Researcher: The target is glutamyl-tRNA amidotransferase from Mycolicibacterium: MTETEQRVPADRWRAELRKRLLVARKNRDALRTSVLRSVLSAVDNAETPGGPIPQAGAIADSAAGLGVAEVARRVLTDDEIRLVVRREIDDRLGAAEQLEAVQPERTIMLRDEARIVAAILAEV

The starting binder is: MSDRAVEILFEILRGGQVNRMLLDLVREMFEEAVRRGELTPEQEREMRRALEEAERRVAEREARAQ

The two are predicted to dock like this:
Amino acid sequence: MTETEQRVPADRWRAELRKRLLVARKNRDALRTSVLRSVLSAVDNAETPGGPIPQAGAIADSAAGLGVAEVARRVLTDDEIRLVVRREIDDRLGAAEQLEAVQPERTIMLRDEARIVAAILAEV
Amino acid sequence: MSDRAVEILFEILRGGQVNRMLLDLVREMFEEAVRRGELTPEQEREMRRALEEAERRVAEREARAQ
Repeated sequence: MTETEQRVPADRWRAELRKRLLVARKNRDALRTSVLRSVLSAVDNAETPGGPIPQAGAIADSAAGLGVAEVARRVLTDDEIRLVVRREIDDRLGAAEQLEAVQPERTIMLRDEARIVAAILAEV
Repeated sequence: MSDRAVEILFEILRGGQVNRMLLDLVREMFEEAVRRGELTPEQEREMRRALEEAERRVAEREARAQ
């Protein structure tokens, strides 16, 4: 069956992230659980109209009045997903830097989360 | 929360590097400070306004970007 040869990078990433999430939940690792949920959300958001804007398509303009108001989901490449995941790292490190003088305990957690995401990015 | 901490949060909110994550974190810190009675009424008003302005900028950036 040639249809099963299609591989959508986002589906592969979600499967890997969900596997790790299950392990984190079984281990009662609250920090890792929270981080993995955030990364999963970031991948999902990148695929939807509320996330990164897909390139404007003629179908989105012309097909809007033909009945089903489904908005096309973007098909992300592996490189695009890695950029989404990298942004999760950079956002946490940037926030830690900005908040260090105000709330050091929160910055420790942010840096730990960034390390967790960096490890995932290296392993997937 | 000290007056210096309030000034740092205000600078973050007006800065060009504020994104959704940092905005949410600052909002949480502000709400906790309000619950603890750690802000003057003037500081609270000023911070609410800064949070609203930062929210508009972040939301516009998100809509424009994707």

Modeller: All structures and binding effects here come from computation rather than measurement.

Researcher: Does I12L+Q17D reduce the binder's affinity for the target?

Modeller: Yes, predicted affinity falls sharply. Binder L12 still meets target Q98, but loop residue 17 loses its slight contact there, and binder M29 leaves target V102. These small changes don't explain so large a drop.

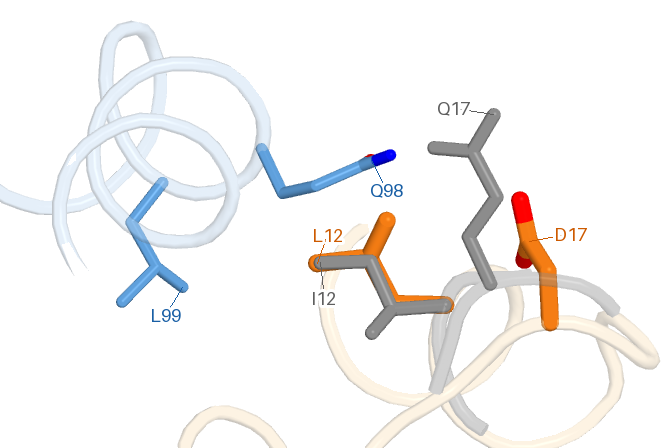
I12L+Q17D near target Q98 and L99, with old side chains gray, new ones orange and target residues blue. Only one of the repeated predictions is pictured each time, with dashes for its possible hydrogen bonds; a bond that most other predictions lack is treated as absent in the text.

Researcher: Predict the direction in which M21L+L25R shifts affinity.

Modeller: Downward; predicted affinity drops, and the binder docks differently. In its second helix, M21 lay against target D91 and R92, and L25 against L99, R106 and L110. Now L21 only grazes target V102, while R25 touches V102 and hydrogen-bonds to Q98's backbone. Arginine probably suits the leucine-lined patch poorly.

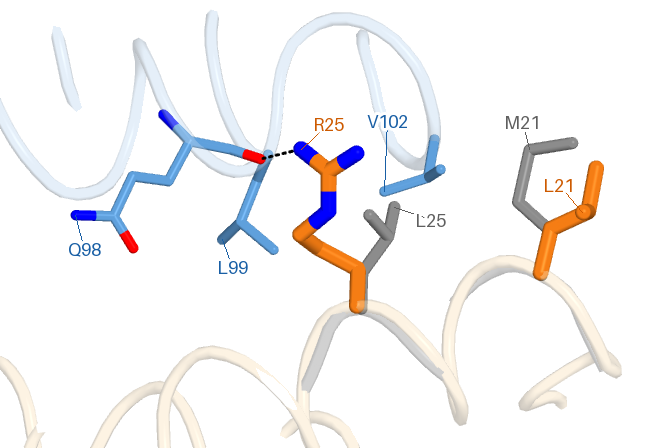
M21L+L25R near target Q98, L99 and V102, with the old binder overlaid on the new pose.

Researcher: Would ordering L9I+L25A give me a better binder than I have now?

Modeller: No, a much worse one is predicted, with no reliable docking. Binder L9 covered target V102, and alanine at 25 is probably too short to span target L99 and L110, though either substitution could be responsible.

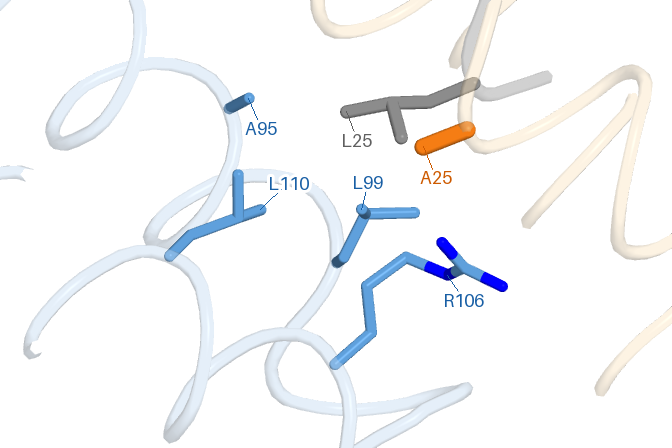
L25A with target A95, L99, R106 and L110.

Researcher: Judge the A5V+I12H mutant: does binding drop?

Modeller: Yes, predicted binding drops steeply, and the binder's placement is uncertain. In its first helix, A5 skimmed target V102 and I12 rested on Q98. A polar ring may be a poor substitute for isoleucine there.

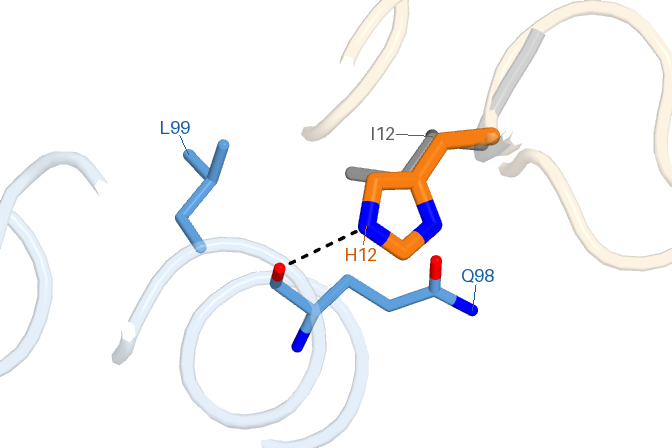
I12H beside target Q98 and L99.

Researcher: Should N19G+M21E be avoided?

Modeller: Yes, modelled binding is far weaker, with no dependable pose. Glycine cannot make binder N19's side-chain hydrogen bond to target D91, and glutamate at 21 would put negative charge beside that same aspartate.

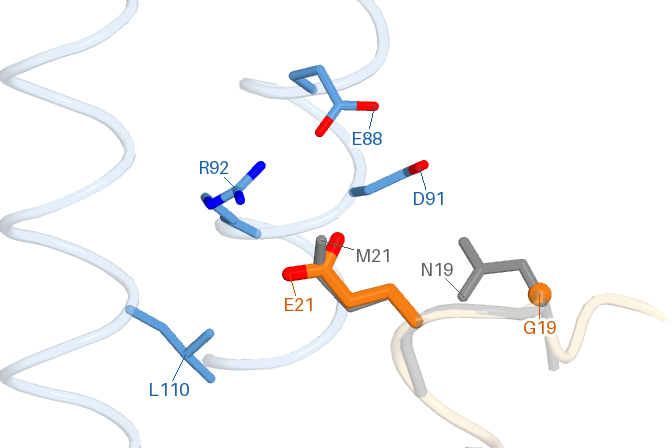
N19G+M21E overlaid on the earlier pose, with target E88, D91, R92 and L110.

Researcher: Will the target be bound less tightly after A5P+L22F?

Modeller: Yes, much less tightly, by prediction. Binder P5 contacts target V102, and F22 keeps leucine's partners, A95, Q98 and L99. Binder N19's hydrogen bond moves to target D91's backbone, and Q17 gains one to Q98. The contacts leave the loss unclear; proline may strain the first helix.

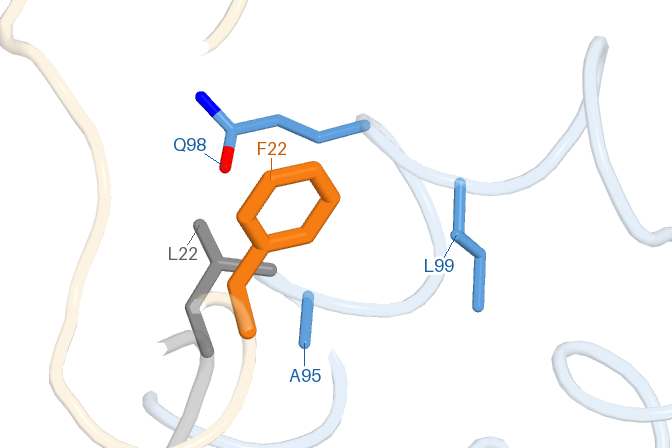
L22F against target A95, Q98 and L99.

Researcher: Does A5G+L9M reduce affinity?

Modeller: Yes, computed affinity decreases greatly. Binder L9 sat firmly on target V102, whereas M9, like G5, only brushes it. Glycine may also loosen the helix. The starting binder remains the working design.

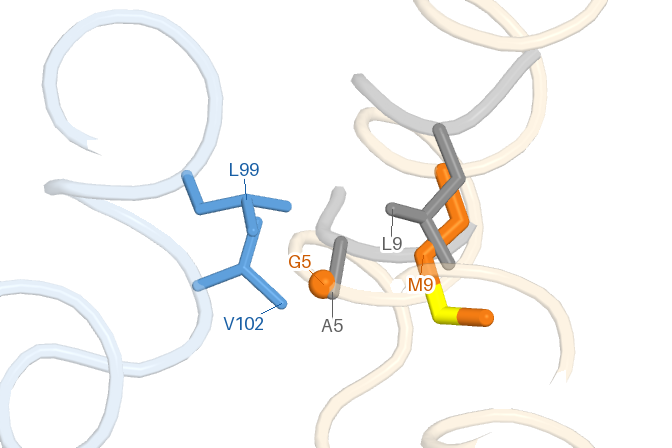
A5G+L9M near target L99 and V102.

Researcher: Which way does L9H+M21F shift affinity?

Modeller: Upward; predicted affinity rises, making this the working design. Binder H9 retains target V102 and adds a hydrogen bond to Q103. Binder F21 keeps methionine's contacts with target D91 and R92, and its broad ring also reaches A95 and L110. Either substitution, or both, could supply the gain.

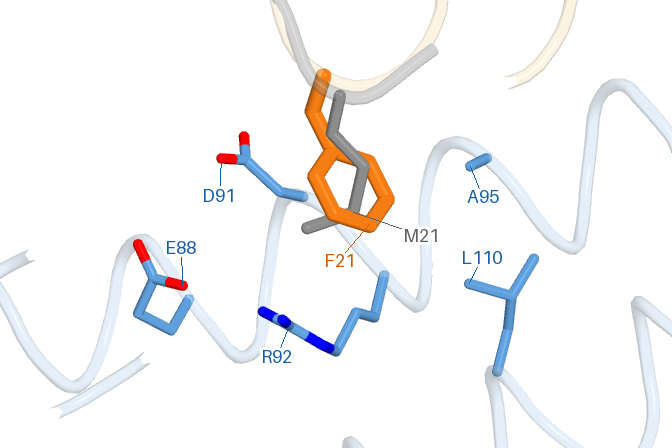
M21F with target E88, D91, R92, A95 and L110.

Researcher: Would ordering R4E+I8V give me a better binder?

Modeller: Yes, a better one is predicted, so both carry forward. Binder R4 had no lasting contact, but E4 touches target V102, which the smaller V8 still meets. Binder H9 and I12 gain target L99, while H9 leaves V102 and L22 leaves L99. The first helix may simply settle more comfortably.

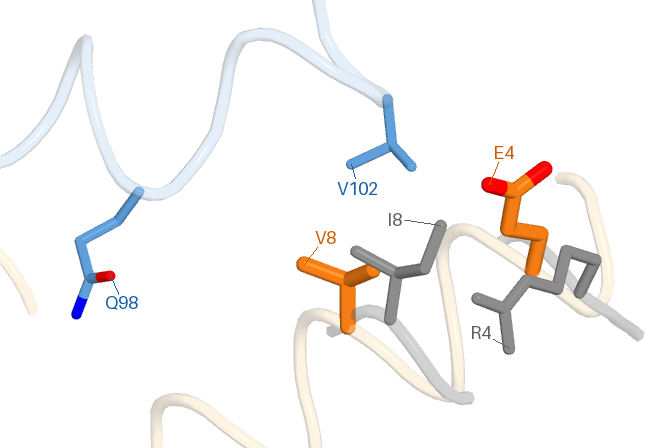
R4E+I8V near target Q98 and V102.

Researcher: Judge N19P+L22F: does binding drop?

Modeller: Yes, it drops in the prediction. Binder P19 touches target D91 but cannot donate asparagine's hydrogen bond. F22 adds target L99 while binder L25 loses it, so the ring may be crowding its neighbour. A new salt bridge from binder E32 to target R106 evidently doesn't compensate.

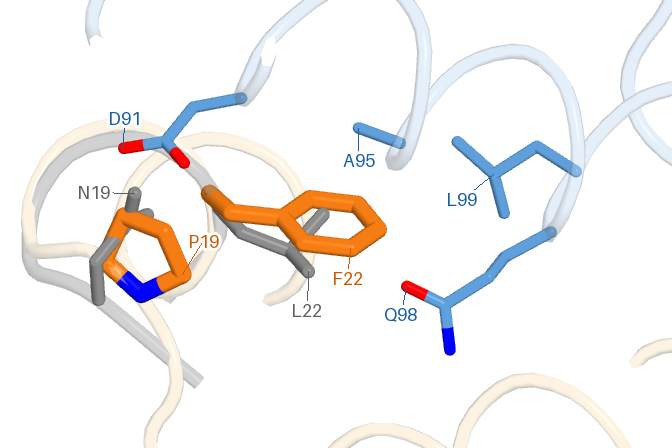
N19P+L22F with target D91, A95, Q98 and L99, the old binder overlaid on the new pose.

Researcher: Should A5I+Q66L be avoided?

Modeller: Yes, predicted binding declines. The binder's terminal residue loses a faint contact with target G50. I5 touches target V102 as alanine did, but binder E4 loses V102, and H9 and I12 lose L99. The extra bulk may undo the first helix's recent adjustment.

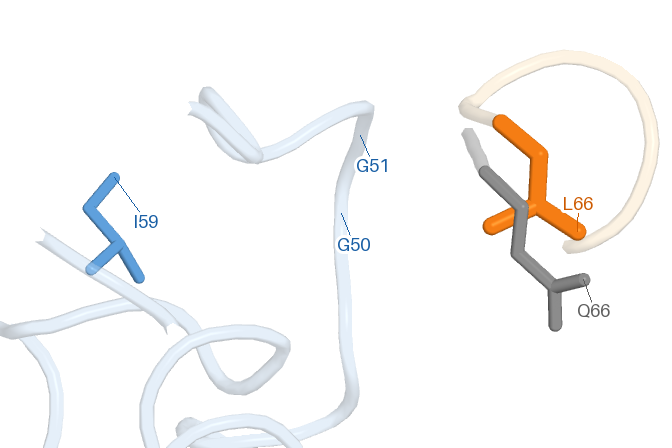
Q66L near target G50, G51 and I59.

Researcher: Will the target be bound less tightly after V8I+F21L?

Modeller: Yes, the computed grip is weaker. Restored binder I8 still meets target V102, though E4 and A5 lose it. L21 holds target D91 and R92 but falls short of A95 and L110, suggesting that the ring's reach matters.

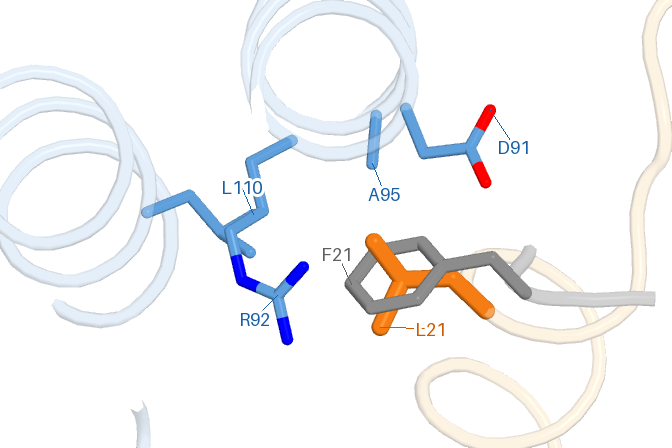
F21L with target D91, R92, A95 and L110.

Researcher: Does V26L+M29I reduce affinity?

Modeller: No, predicted affinity increases, and this becomes the working design. Binder 26, previously out of steady contact, now grazes target L99. I29 keeps methionine's partners, target L99, Q103 and R106, and binder L22 regains L99. A snugger hydrophobic cover over that leucine is a plausible reason.

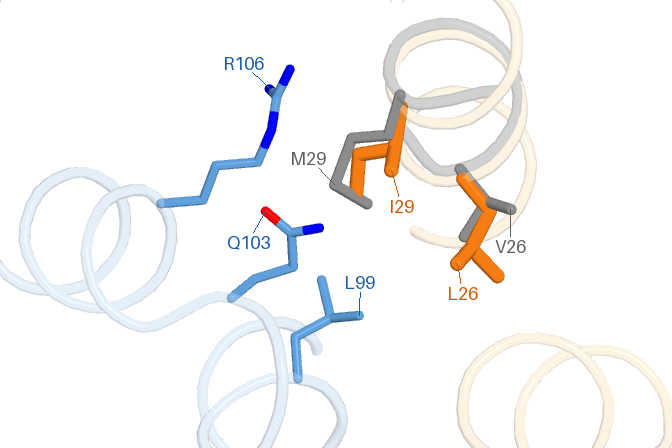
V26L+M29I around target L99, Q103 and R106.

Researcher: Predict how E28Q+I29E shifts affinity.

Modeller: Downward; affinity is predicted to fall. Binder 28 remains marginal to target R106. E29 forms a salt bridge with R106 but gives up L99 and Q103, and binder L22 and L25 also lose L99. The charge pair seems worth less than the packing it replaces.

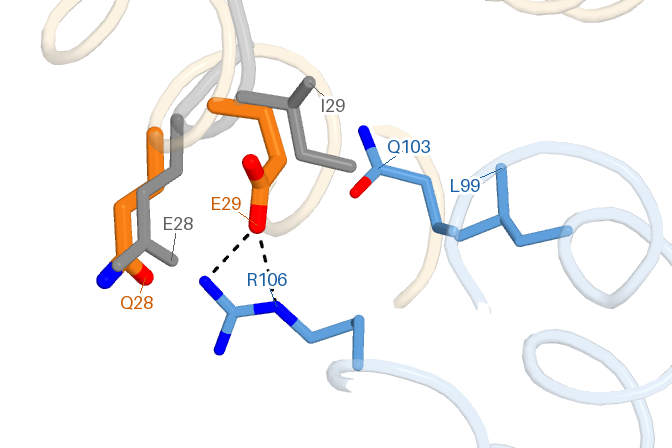
E28Q+I29E near target L99, Q103 and R106.

Researcher: Would ordering H9V+F21R get me a better binder?

Modeller: No, a far worse one, as modelled. Binder V9 loses both target V102 and the hydrogen bond to Q103. R21 forms a salt bridge with target E113, but loses A95 and sits close to positively charged R92, which probably repels it.

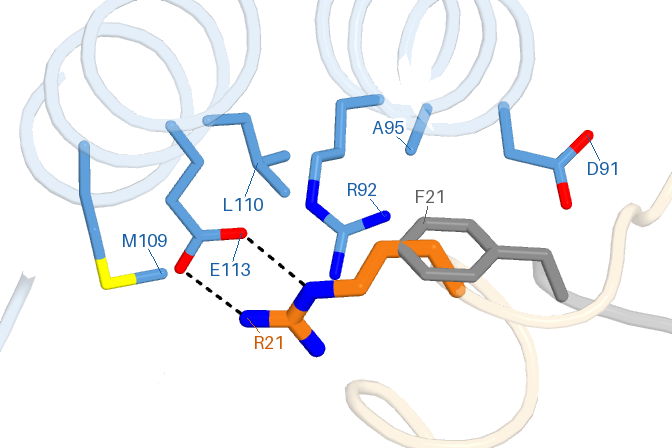
F21R among target D91, R92, A95, M109, L110 and E113.

Researcher: Judge I12V+E28K: does binding drop?

Modeller: No, predicted binding holds about steady, and the working design is unchanged. Binder V12, branched and nonpolar like isoleucine, keeps target Q98 and adds L99. K28 brings like charge near target R106 without evident cost, perhaps because glutamate hardly engaged it in the working design.

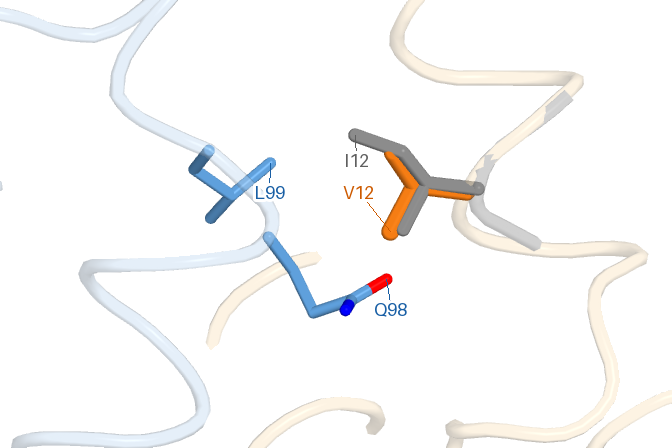
I12V beside target Q98 and L99.

Researcher: Should N19K+L25E be avoided?

Modeller: Yes, predicted binding falls heavily and the pose shifts. Binder K19 swaps the hydrogen bond to target D91 for salt bridges with E88 and D91, though near positive R87. E25 pairs with target R106 but abandons L99 and L110, and binder L22 loses Q98 and L99. Again, charge pairs apparently cannot replace hydrophobic contact.

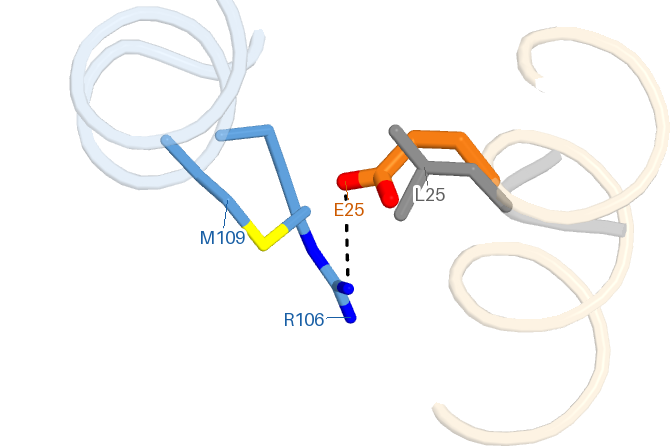
L25E near target R106 and M109, with the old binder overlaid on the new pose.

Researcher: Will the target be bound less tightly after I12K+E32K?

Modeller: Yes, far less tightly in the prediction. Binder K12 still lies against target Q98, but now carries a charge. Reversing the charge at binder 32 removes its salt bridge with target R106, and binder I29 loses R106 too. Their separate costs are unknown.

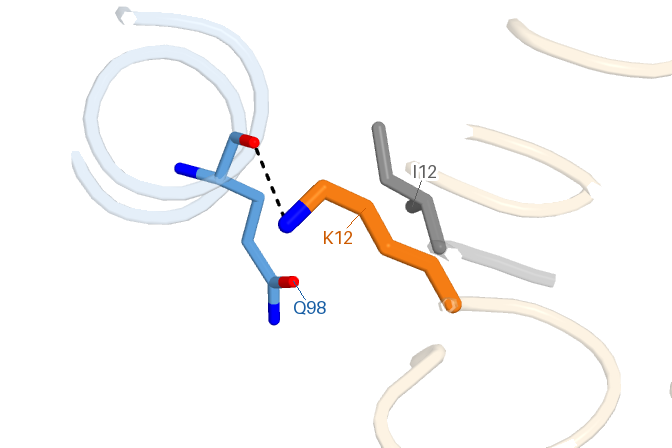
I12K beside target Q98, with the old binder overlaid on the new pose.

Researcher: Which design comes out best?

Modeller: The one carrying R4E+I8V+L9H+M21F+V26L+M29I, predicted to bind far better than the start, with a confidently modelled interface: MSDEAVEVHFEILRGGQVNRFLLDLLREIFEEAVRRGELTPEQEREMRRALEEAERRVAEREARAQ

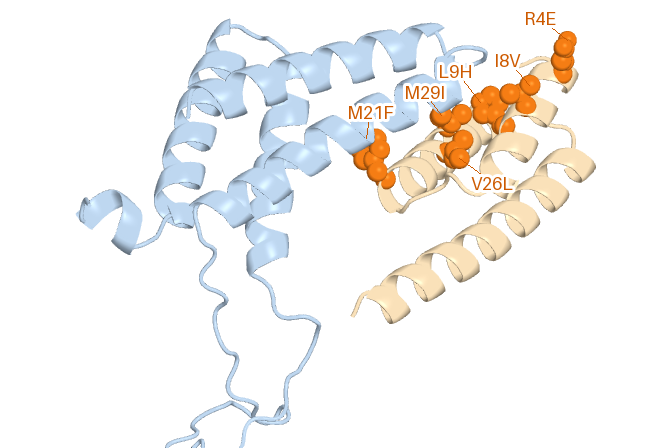
The final complex, with the target pale blue, the binder pale orange and side chains that differ from the start as orange spheres.

Researcher: What does this target want from a binder?

Modeller: The predictions favor nonpolar cover over target A95, L99 and L110, supplied by the binder's second helix: phenylalanine at 21, leucines at 22 and 25, and isoleucine at 29, with leucine alongside at 26. On the first helix, they favor valine at 8 against target V102, isoleucine or valine at 12 against Q98, and alanine retained at 5.

Around that core, the favored polar partners are binder H9 for target Q103, N19 for D91 and E32 for R106, with Q17 resting against Q98.

The predictions argue against charges at binder 12, 21, 25 or 29, even where a salt bridge forms, and against shrinking 21 or 25, enlarging 22 or replacing N19. Substitutions all came in pairs, so each single-position preference is an inference.